# Substitutions in a minibinder against ribosome-binding factor A

The target is ribosome-binding factor A from the endosymbiont GvMRE of *Glomus versiforme*; the sequence shown may be one domain of it.

Target sequence: MMLIKSSSYKKKMKENLYKRQISYVLYKIKQENDLPYFSLSYCVLSTHGESLKIYLAFFQKELQKLDKERYLELMNKKYSFLIKKELVKKKVFRRIPSLRFFIDKEYEMISKLQKTNYS

Starting binder, the first baseline: MSLKKIKSKRYKRFKREMLKFSKKYGVSKDLSSDEEIQKMYEIYLKAKGLSDEDFDEEEEFDENDAETAFTKAVVEAEEEAERRRQ

Co-folded model of the target and the binder:
Amino acid sequence: MMLIKSSSYKKKMKENLYKRQISYVLYKIKQENDLPYFSLSYCVLSTHGESLKIYLAFFQKELQKLDKERYLELMNKKYSFLIKKELVKKKVFRRIPSLRFFIDKEYEMISKLQKTNYS
Amino acid sequence: MSLKKIKSKRYKRFKREMLKFSKKYGVSKDLSSDEEIQKMYEIYLKAKGLSDEDFDEEEEFDENDAETAFTKAVVEAEEEAERRRQ
């Protein structure tokens, strides 16, 4: 008899579902708006599912040009609500967590290390 | 549910949060009427599994279900407005 009791497993399943759905919404938003190139790196759902952290990855040269403070402000204010509206329309989620956007610092760090290795 | 004056502490807090969301997201003041907020409250209660007559609850205010109720109401209003323009 198999027991599936891990809340960690269910949390990861939800994180993947959010990642897929939010990636699709962000793709649509990019088609309609002049946003810098980025990819969704990963999402972290809080323990009780009340908040979702969304980490965005940029190419190094785009990141160097980016006003990170103003970009994140735009994502957290304007596009956060647009994403929530699209998620509500999908009717896959019973409730929508609060959304917070971050820049993937681990991706940025890896790019710096690769550059150093070439020297 | 009928459109009544609801005076509970839970409703008063809910109404404050809906007005806060409206300002935060720049949503039309038409959604700030008592009638629209009571519709949002019905959505919230349904999501929590509560009824108008659930008197003995000690449930904390659930900001996620409240914001979800607000967002659903905004989507419904936008879809209705779009149908009228077509």

Every structure and every outcome below is computed, not measured; no experiment has tested any of these effects.

## Lys72→Arg

Q: Assess whether the Lys72→Arg variant is likely to gain or lose affinity for the target.

A: Likely neither; predicted affinity about holds, and the baseline keeps Lys72. This residue sits on the binder's helix 3, where the lysine lies against the target's Val88. The arginine keeps that contact and adds a side-chain hydrogen bond to the backbone of the target's Phe93. Both side chains are long and positively charged, so the substitution is a mild one, and the extra hydrogen bond seems to add little.

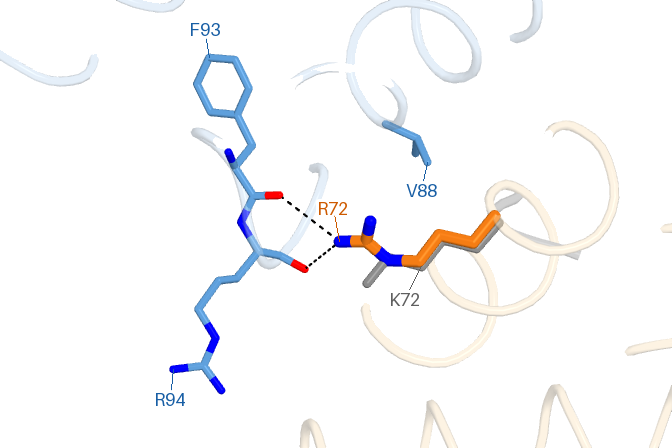
Close-up of Lys72→Arg with the target's Val88, Phe93 and Arg94; the old side chain is gray, the new one orange and the target's residues blue. Here and below, any dashes link polar atoms that lie close in one sampled model; some don't hold up in repeat predictions, and the text doesn't count them.

## Tyr25→Phe

Q: Is Tyr25→Phe likely to make the binder stickier toward the target?

A: No, it is likely less sticky: the variant is predicted to be worse than the baseline, which keeps Tyr25. The residue is on helix 1, and its ring rests against the target's Phe81. Phenylalanine keeps that aromatic contact, so the listed contacts alone don't account for the drop. The one chemical difference is the lost hydroxyl, which suggests that a polar group on this ring is useful.

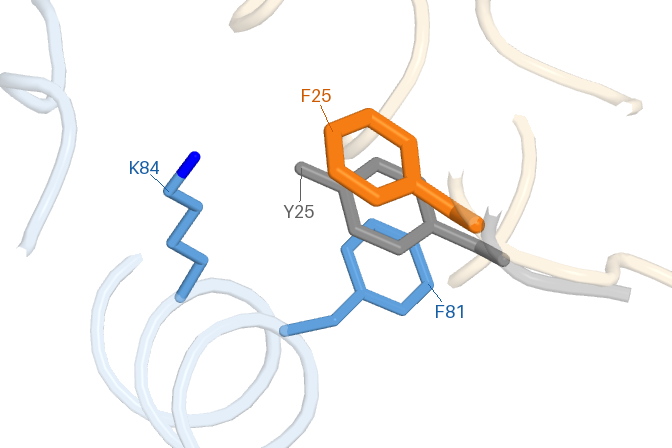
Close-up of Tyr25→Phe with the target's Phe81 and Lys84.

## Glu67→Ala

Q: Is binding to the target preserved, improved, or reduced following Glu67→Ala?

A: Preserved, by prediction; the variant comes out level with the baseline, and Glu67 stays. On helix 3, the glutamate pairs its negative charge with the target's Lys84 and also lies against it. Alanine is too short and has no charge to do either, and no lasting target contact remains. That the loss costs so little suggests that this salt bridge contributes only weakly, perhaps because charged groups also interact well with water.

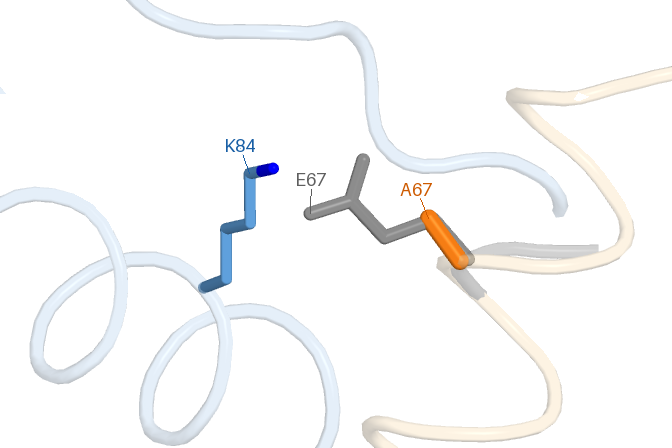
Close-up of Glu67→Ala with the target's Lys84.

## Glu78→Gln/Glu79→Asp

Q: Characterise the binding outcome of Glu78→Gln/Glu79→Asp.

A: Impaired binding, and by a large margin in the prediction; neither substitution is kept. Both residues are on helix 3. In the baseline, Glu78 forms a salt bridge with the target's Lys85, while Glu79 only grazes the target's Lys89. The model doesn't place the variant reliably, so its new contacts can't be read. Glutamine is about the size of glutamate but uncharged, so losing the attraction to Lys85 is a plausible cause. With two substitutions made together, the blame can't be assigned for certain.

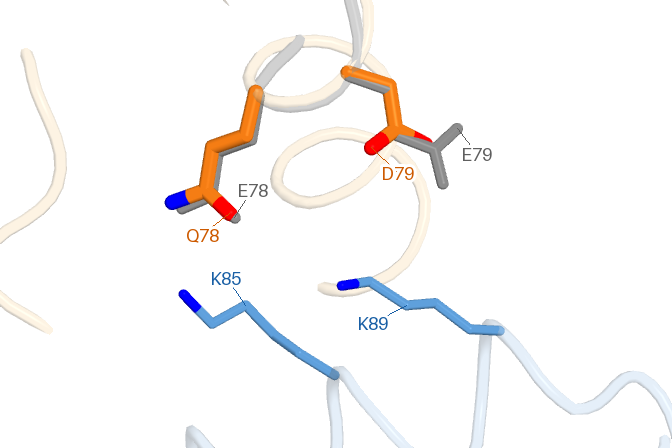
Close-up of Glu78→Gln/Glu79→Asp, laid onto the earlier design's pose, with the target's Lys85 and Lys89.

## Tyr25→His/Thr71→Val

Q: Should Tyr25→His/Thr71→Val be avoided?

A: Not necessarily; the pair is predicted to be about neutral, and the baseline is unchanged. His25 still meets the target's Phe81, and Val71, on helix 3, still touches the target's Phe81, Lys84, Lys85 and Val88, as the threonine does. Elsewhere the contacts shuffle. The binder's Asn64 swaps its hydrogen bond to the backbone of the target's Glu50 for others to Lys84 and the backbone of Ile96, and it now touches Ser98. Thr68 loses its hydrogen bond to the Ile96 backbone, and Val74 loses Phe81. Valine is close to threonine in size, which may be why position 71 tolerates it.

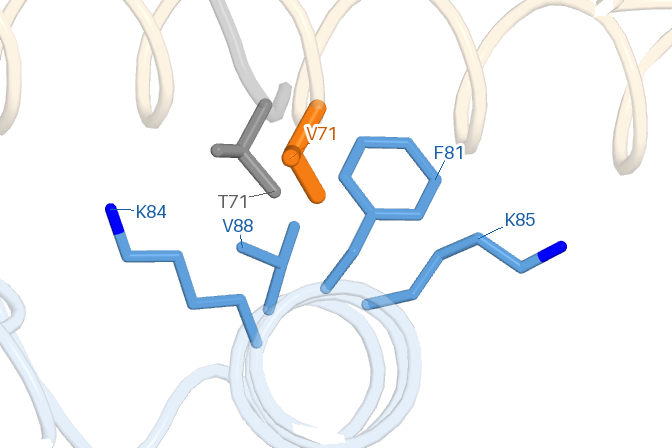
Close-up of Thr71→Val with the target's Phe81, Lys84, Lys85 and Val88.

## Val75→Ala/Glu78→Asp

Q: Assess whether the Val75→Ala/Glu78→Asp variant is likely to gain or lose affinity for the target.

A: Likely to lose affinity; the prediction is worse than the baseline, which keeps both original residues. On helix 3, Val75 presses against the target's Lys85, Val88 and Lys89, whereas Ala75 makes only slight contact with Lys85 and Val88. Asp78 preserves the salt bridge with Lys85, and the binder's Glu79 gains one with Lys89. As the charge pairing survives, the smaller nonpolar side chain at 75 is the likelier source of the loss, though the pair doesn't prove it.

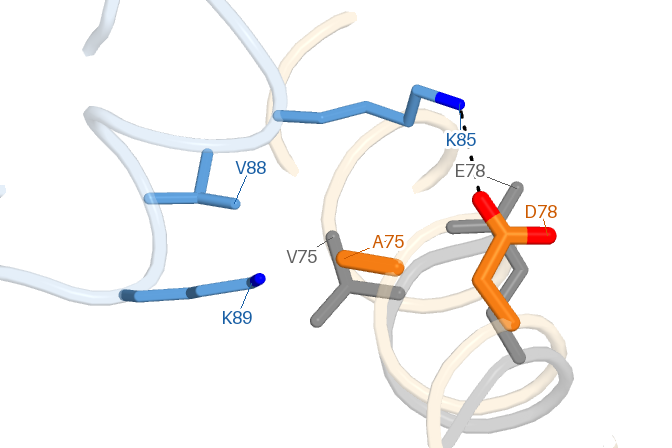
Close-up of Val75→Ala/Glu78→Asp with the target's Lys85, Val88 and Lys89.

## Asp65→Pro

Q: Is Asp65→Pro likely to make the binder stickier toward the target?

A: No, it is likely far less sticky, and Asp65 remains in the baseline. The aspartate, on helix 3, forms a salt bridge with the target's Arg95. Proline has no charge to offer that arginine, and it generally disrupts helices. Either effect could explain the large predicted drop. The model finds no dependable placement for this variant, so the contacts can't separate the two.

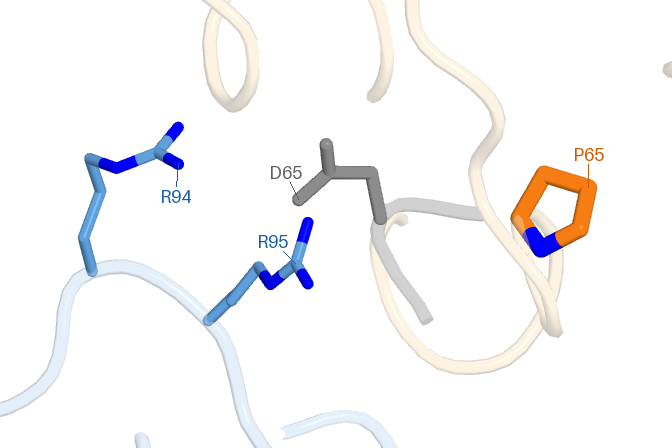
Close-up of Asp65→Pro, laid onto the earlier design's pose, with the target's Arg94 and Arg95.

## Asn64→Val

Q: Is binding to the target preserved, improved, or reduced following Asn64→Val?

A: Improved, by prediction, so Val64 is carried forward into the baseline. Asn64, on helix 3, lies against the target's Glu50 and hydrogen-bonds to its backbone. Valine can't make that hydrogen bond, but it touches both Glu50 and the target's Arg95. The likely reason is that a compact nonpolar side chain gains more from contact with the nonpolar parts of these residues than the hydrogen bond was worth.

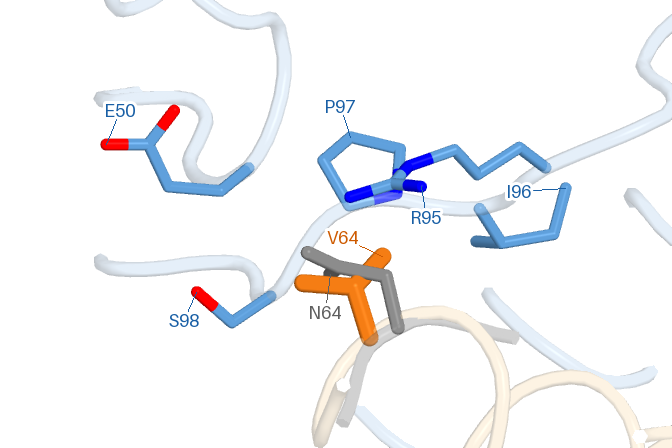
Close-up of Asn64→Val with the target's Glu50, Arg95, Ile96, Pro97 and Ser98.

## Thr68→Phe

Q: Characterise the binding outcome of Thr68→Phe.

A: Unchanged binding, more or less, in the prediction; the baseline keeps Thr68 alongside its new Val64. The threonine, on helix 3, uses its side chain to hydrogen-bond to the backbone of the target's Ile96. Phenylalanine gives that up and instead covers the target's Val88, Phe93, Arg94 and Ile96. Meanwhile, the binder's Asp65 no longer lies against Arg95. The broad aromatic contact probably just offsets what is lost.

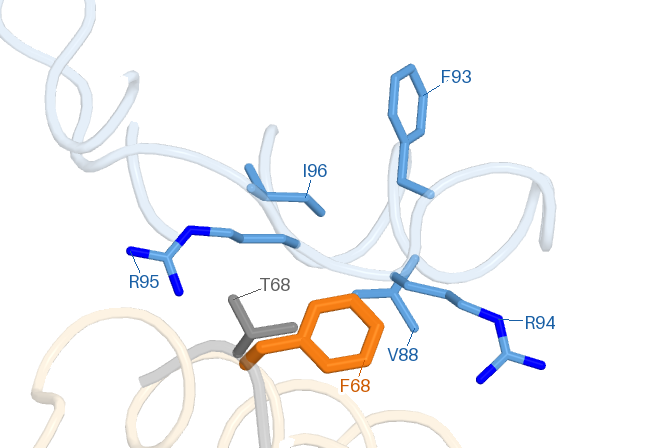
Close-up of Thr68→Phe with the target's Val88, Phe93, Arg94, Arg95 and Ile96.

## Thr71→Ile/Val75→Met

Q: Should Thr71→Ile/Val75→Met be avoided?

A: Yes, predicted binding drops sharply, and neither substitution enters the baseline. The contacts don't show why. Ile71 touches the target's Phe81, Lys84, Lys85 and Val88, just as Thr71 does, and Met75 keeps Val75's contacts with Lys85, Val88 and Lys89. The binder's Tyr25 even gains a hydrogen bond to Lys84. Both new side chains are larger than the old ones, so crowding is possible, but the pair doesn't reveal which one matters.

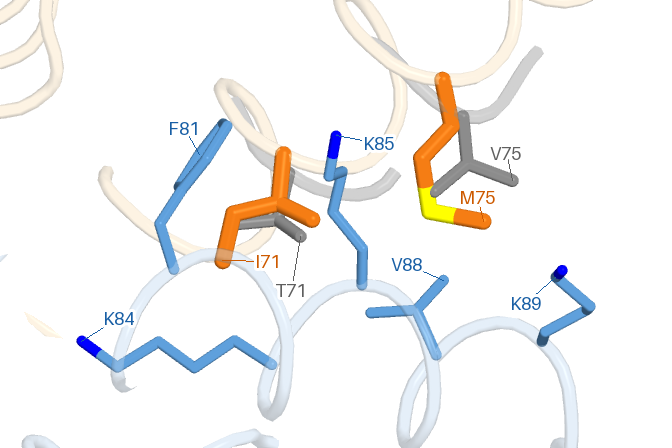
Close-up of Thr71→Ile/Val75→Met with the target's Phe81, Lys84, Lys85, Val88 and Lys89.

## Val64→Pro

Q: Assess whether the Val64→Pro variant is likely to gain or lose affinity for the target.

A: Likely to lose affinity, and heavily; the baseline holds on to Val64. That valine touches the target's Glu50 and Arg95. Proline is also nonpolar and of similar size, so side-chain character is unlikely to be the problem. Proline's poor fit within a helix is the likelier one. The variant has no reliable modelled placement, so its own contacts are unknown.

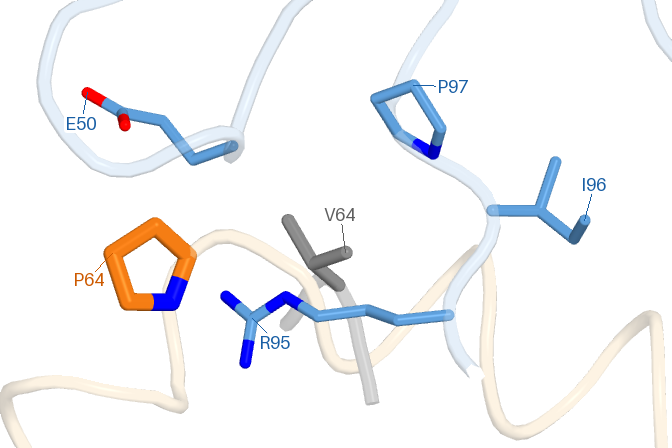
Close-up of Val64→Pro, laid onto the earlier design's pose, with the target's Glu50, Arg95, Ile96 and Pro97.

## Val64→Lys/Phe70→Met

Q: Is Val64→Lys/Phe70→Met likely to make the binder stickier toward the target?

A: No, it is likely much less sticky, and the baseline stays put. Val64 lies against the target's Glu50 and Arg95, and Phe70, also on helix 3, against the target's Phe81. The model can't settle the variant's position, so no replacement contacts can be trusted. Lys64 would bring a positive charge near Arg95, and Met70 gives up an aromatic ring that faces another. Either may contribute, and the pair doesn't tell them apart.

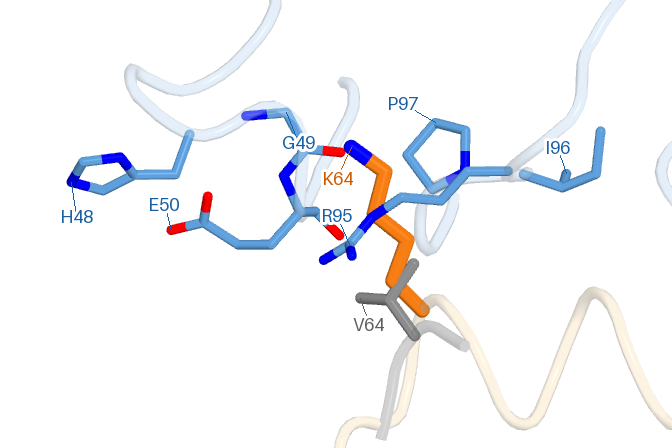
Close-up of Val64→Lys, laid onto the earlier design's pose, with the target's His48, Gly49, Glu50, Arg95, Ile96 and Pro97.

## Ser22→Ala/Thr71→Val

Q: Is binding to the target preserved, improved, or reduced following Ser22→Ala/Thr71→Val?

A: Preserved, by prediction, with the baseline left as it is. Position 22, on helix 1, has no lasting target contact as either serine or alanine. Val71 keeps the target's Lys84, Lys85 and Val88 but loses the threonine's contact with Phe81. The similar size of valine and threonine probably limits the effect, in keeping with the earlier pair that included Thr71→Val.

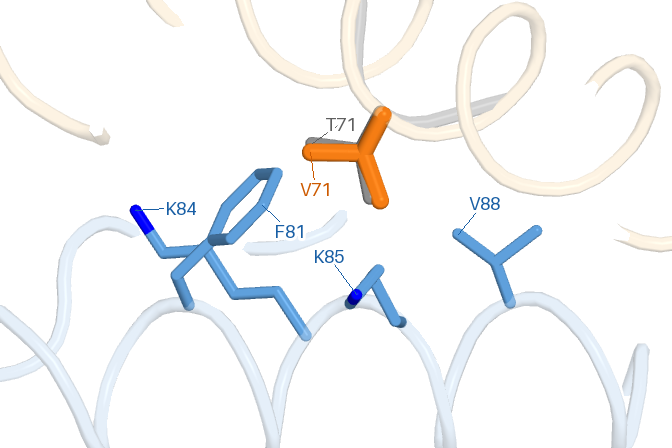
Close-up of Thr71→Val with the target's Phe81, Lys84, Lys85 and Val88.

## Val27→Thr/Val64→Met

Q: Characterise the binding outcome of Val27→Thr/Val64→Met.

A: Unchanged binding, or close to it, in the prediction; both valines stay in the baseline. Val27 is in a loop and touches the target's Phe81, as Thr27 also does. Met64 reaches further than Val64: beyond Glu50 and Arg95, it meets the target's Gly49, Ile96 and Pro97. The binder's Tyr25 also gains a hydrogen bond to Lys84. These additions bring no predicted benefit, perhaps because a long, flexible methionine has to give up freedom of movement to make them.

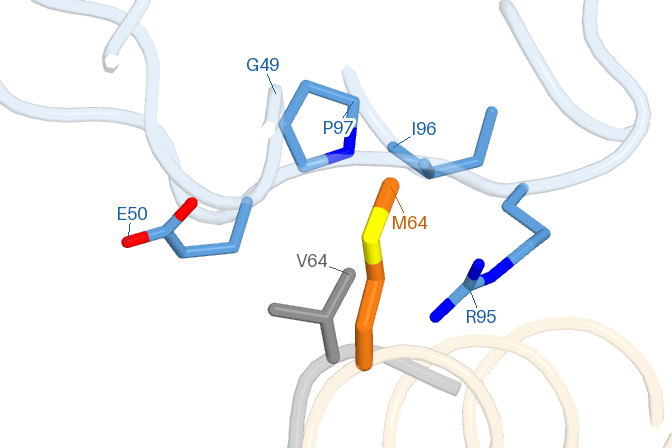
Close-up of Val64→Met with the target's Gly49, Glu50, Arg95, Ile96 and Pro97.

## Tyr25→Trp/Glu78→Ala

Q: Should Tyr25→Trp/Glu78→Ala be avoided?

A: Yes, predicted binding falls a long way, and the baseline retains Tyr25 and Glu78. Tyr25 sits against the target's Phe81, and Glu78 forms its salt bridge with Lys85. No contacts can be read for the variant, whose placement is uncertain. Alanine removes the charge that attracts Lys85, and tryptophan is bulkier than tyrosine. Both are reasonable suspects, and the pair leaves them tangled.

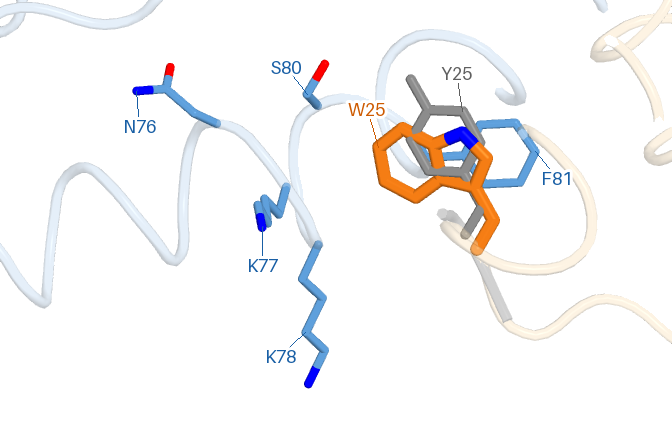
Close-up of Tyr25→Trp, laid onto the earlier design's pose, with the target's Asn76, Lys77, Lys78, Ser80 and Phe81.

## Ser22→Ala/Glu63→Tyr

Q: Assess whether the Ser22→Ala/Glu63→Tyr variant is likely to gain or lose affinity for the target.

A: Likely to gain affinity; the prediction beats the baseline, so Ala22 and Tyr63 both join Val64 in it. The contacts don't explain this result. Neither position, 22 on helix 1 or 63 on helix 3, has a lasting target contact before or after. An indirect effect, such as a steadier binder or one less negative charge, is possible but unproven. Ser22→Ala is also part of an earlier neutral pair, yet Glu63→Tyr is never tried alone, so the credit remains shared.

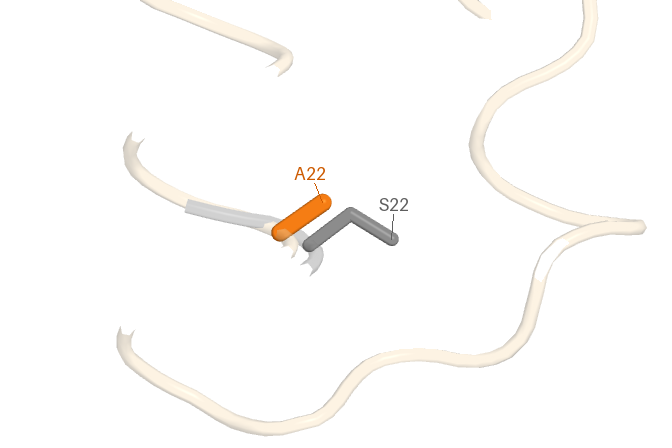
Close-up of Ser22→Ala, with no target residue close enough to be drawn.

## Val74→Ile

Q: Is Val74→Ile likely to make the binder stickier toward the target?

A: No, its predicted stickiness is about unchanged, and Val74 stays. This helix 3 residue touches the target's Phe81, and isoleucine does the same. The two side chains are both nonpolar and differ by a single carbon, so a near-even result is unsurprising.

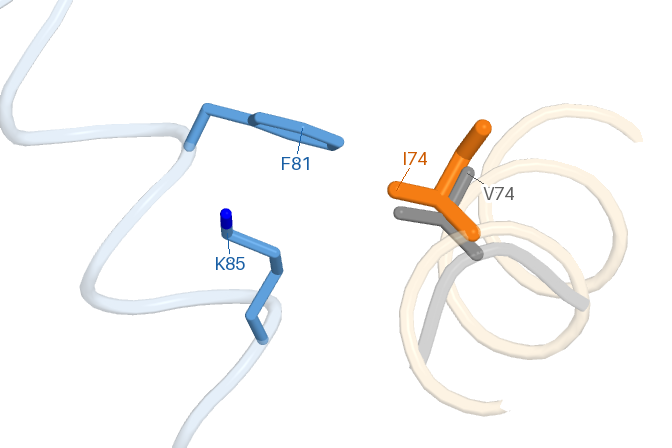
Close-up of Val74→Ile with the target's Phe81 and Lys85.

## Tyr25→His

Q: Is binding to the target preserved, improved, or reduced following Tyr25→His?

A: Preserved, by prediction, and the baseline keeps its tyrosine. In the current baseline, Tyr25 both rests against the target's Phe81 and hydrogen-bonds to Lys84. Histidine keeps only the Phe81 contact. Its ring is aromatic and still polar, which may be why it holds up here where phenylalanine is predicted to do worse.

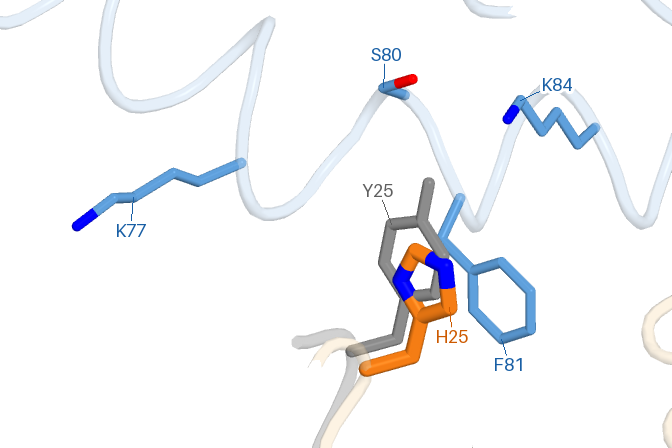
Close-up of Tyr25→His with the target's Lys77, Ser80, Phe81 and Lys84.

## Asp65→Asn/Glu78→Ile

Q: Characterise the binding outcome of Asp65→Asn/Glu78→Ile.

A: Severely impaired binding, according to the prediction; neither substitution is adopted. In the baseline, Asp65 forms a salt bridge with the target's Arg95 and Glu78 forms one with Lys85. Asparagine and isoleucine are both uncharged, so both attractions should vanish, which is the likely reason for the drop. The variant's pose is too uncertain to confirm this, and the share due to each position is unknown.

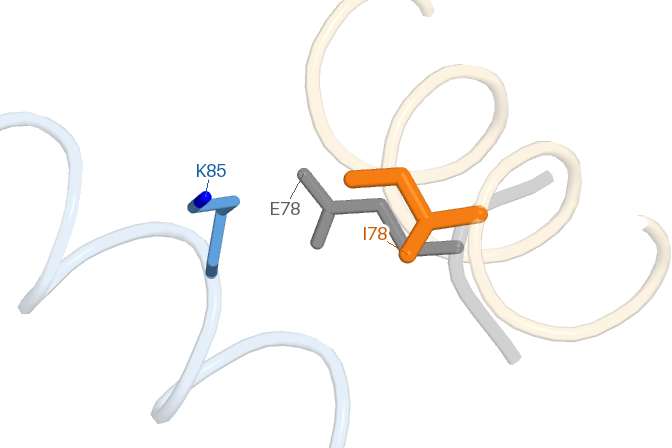
Close-up of Glu78→Ile, laid onto the earlier design's pose, with the target's Lys85.

## The final design

The best design carries Ser22→Ala, Glu63→Tyr and Asn64→Val, and is predicted to be far better than the starting binder.

Final binder: MSLKKIKSKRYKRFKREMLKFAKKYGVSKDLSSDEEIQKMYEIYLKAKGLSDEDFDEEEEFDYVDAETAFTKAVVEAEEEAERRRQ

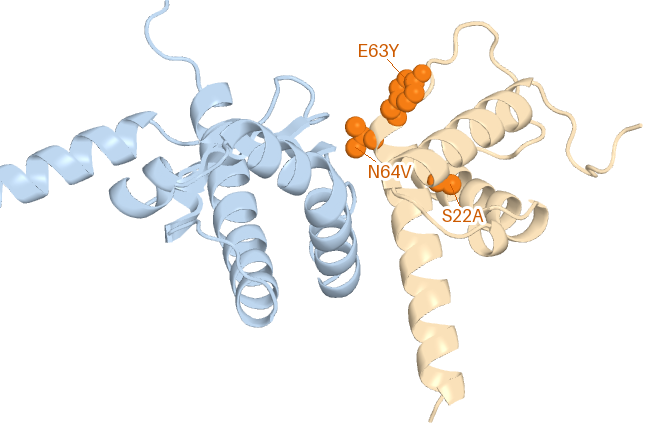
The whole final complex, with the target in pale blue, the binder in pale orange and the side chains that differ from the start as orange spheres.

## What this target wants from a binder

Q: Which binder positions carry the interface, and what does each need?

A: The predictions favor a binder whose helix 3 supplies most of the contacts, helped by Tyr25 and Val27. The target's site combines a greasy patch around Phe81 and Val88 with many positive charges, so nonpolar and acidic side chains both have a place.

Position 64 favors a compact nonpolar side chain: valine beats asparagine, and methionine, tried alongside Val27→Thr, adds contacts without a gain. Position 75 appears to want valine, as the pairs containing alanine or methionine there both do worse. Position 74 accepts valine or isoleucine, and position 71 accepts threonine or valine. Position 25 suits an aromatic ring with a polar group: tyrosine and histidine rank about level, while phenylalanine falls behind.

Acids matter most opposite Arg95 and Lys85. Keeping Asp65 and Glu78 is the safer choice, since every variant that removes either charge is predicted to be far worse, although most of these also change something else. Glu67 looks dispensable, even though it pairs with Lys84.

Q: What is best avoided?

A: Proline at 64 or 65, within helix 3, is predicted to be very costly. Lysine at 64 and methionine at 70 fail together, so both deserve caution. Extra contacts are no guarantee either: Lys72→Arg and Thr68→Phe gain some without a predicted improvement. Finally, positions away from the target can still count, as the pair at 22 and 63 suggests, for reasons the contacts don't reveal.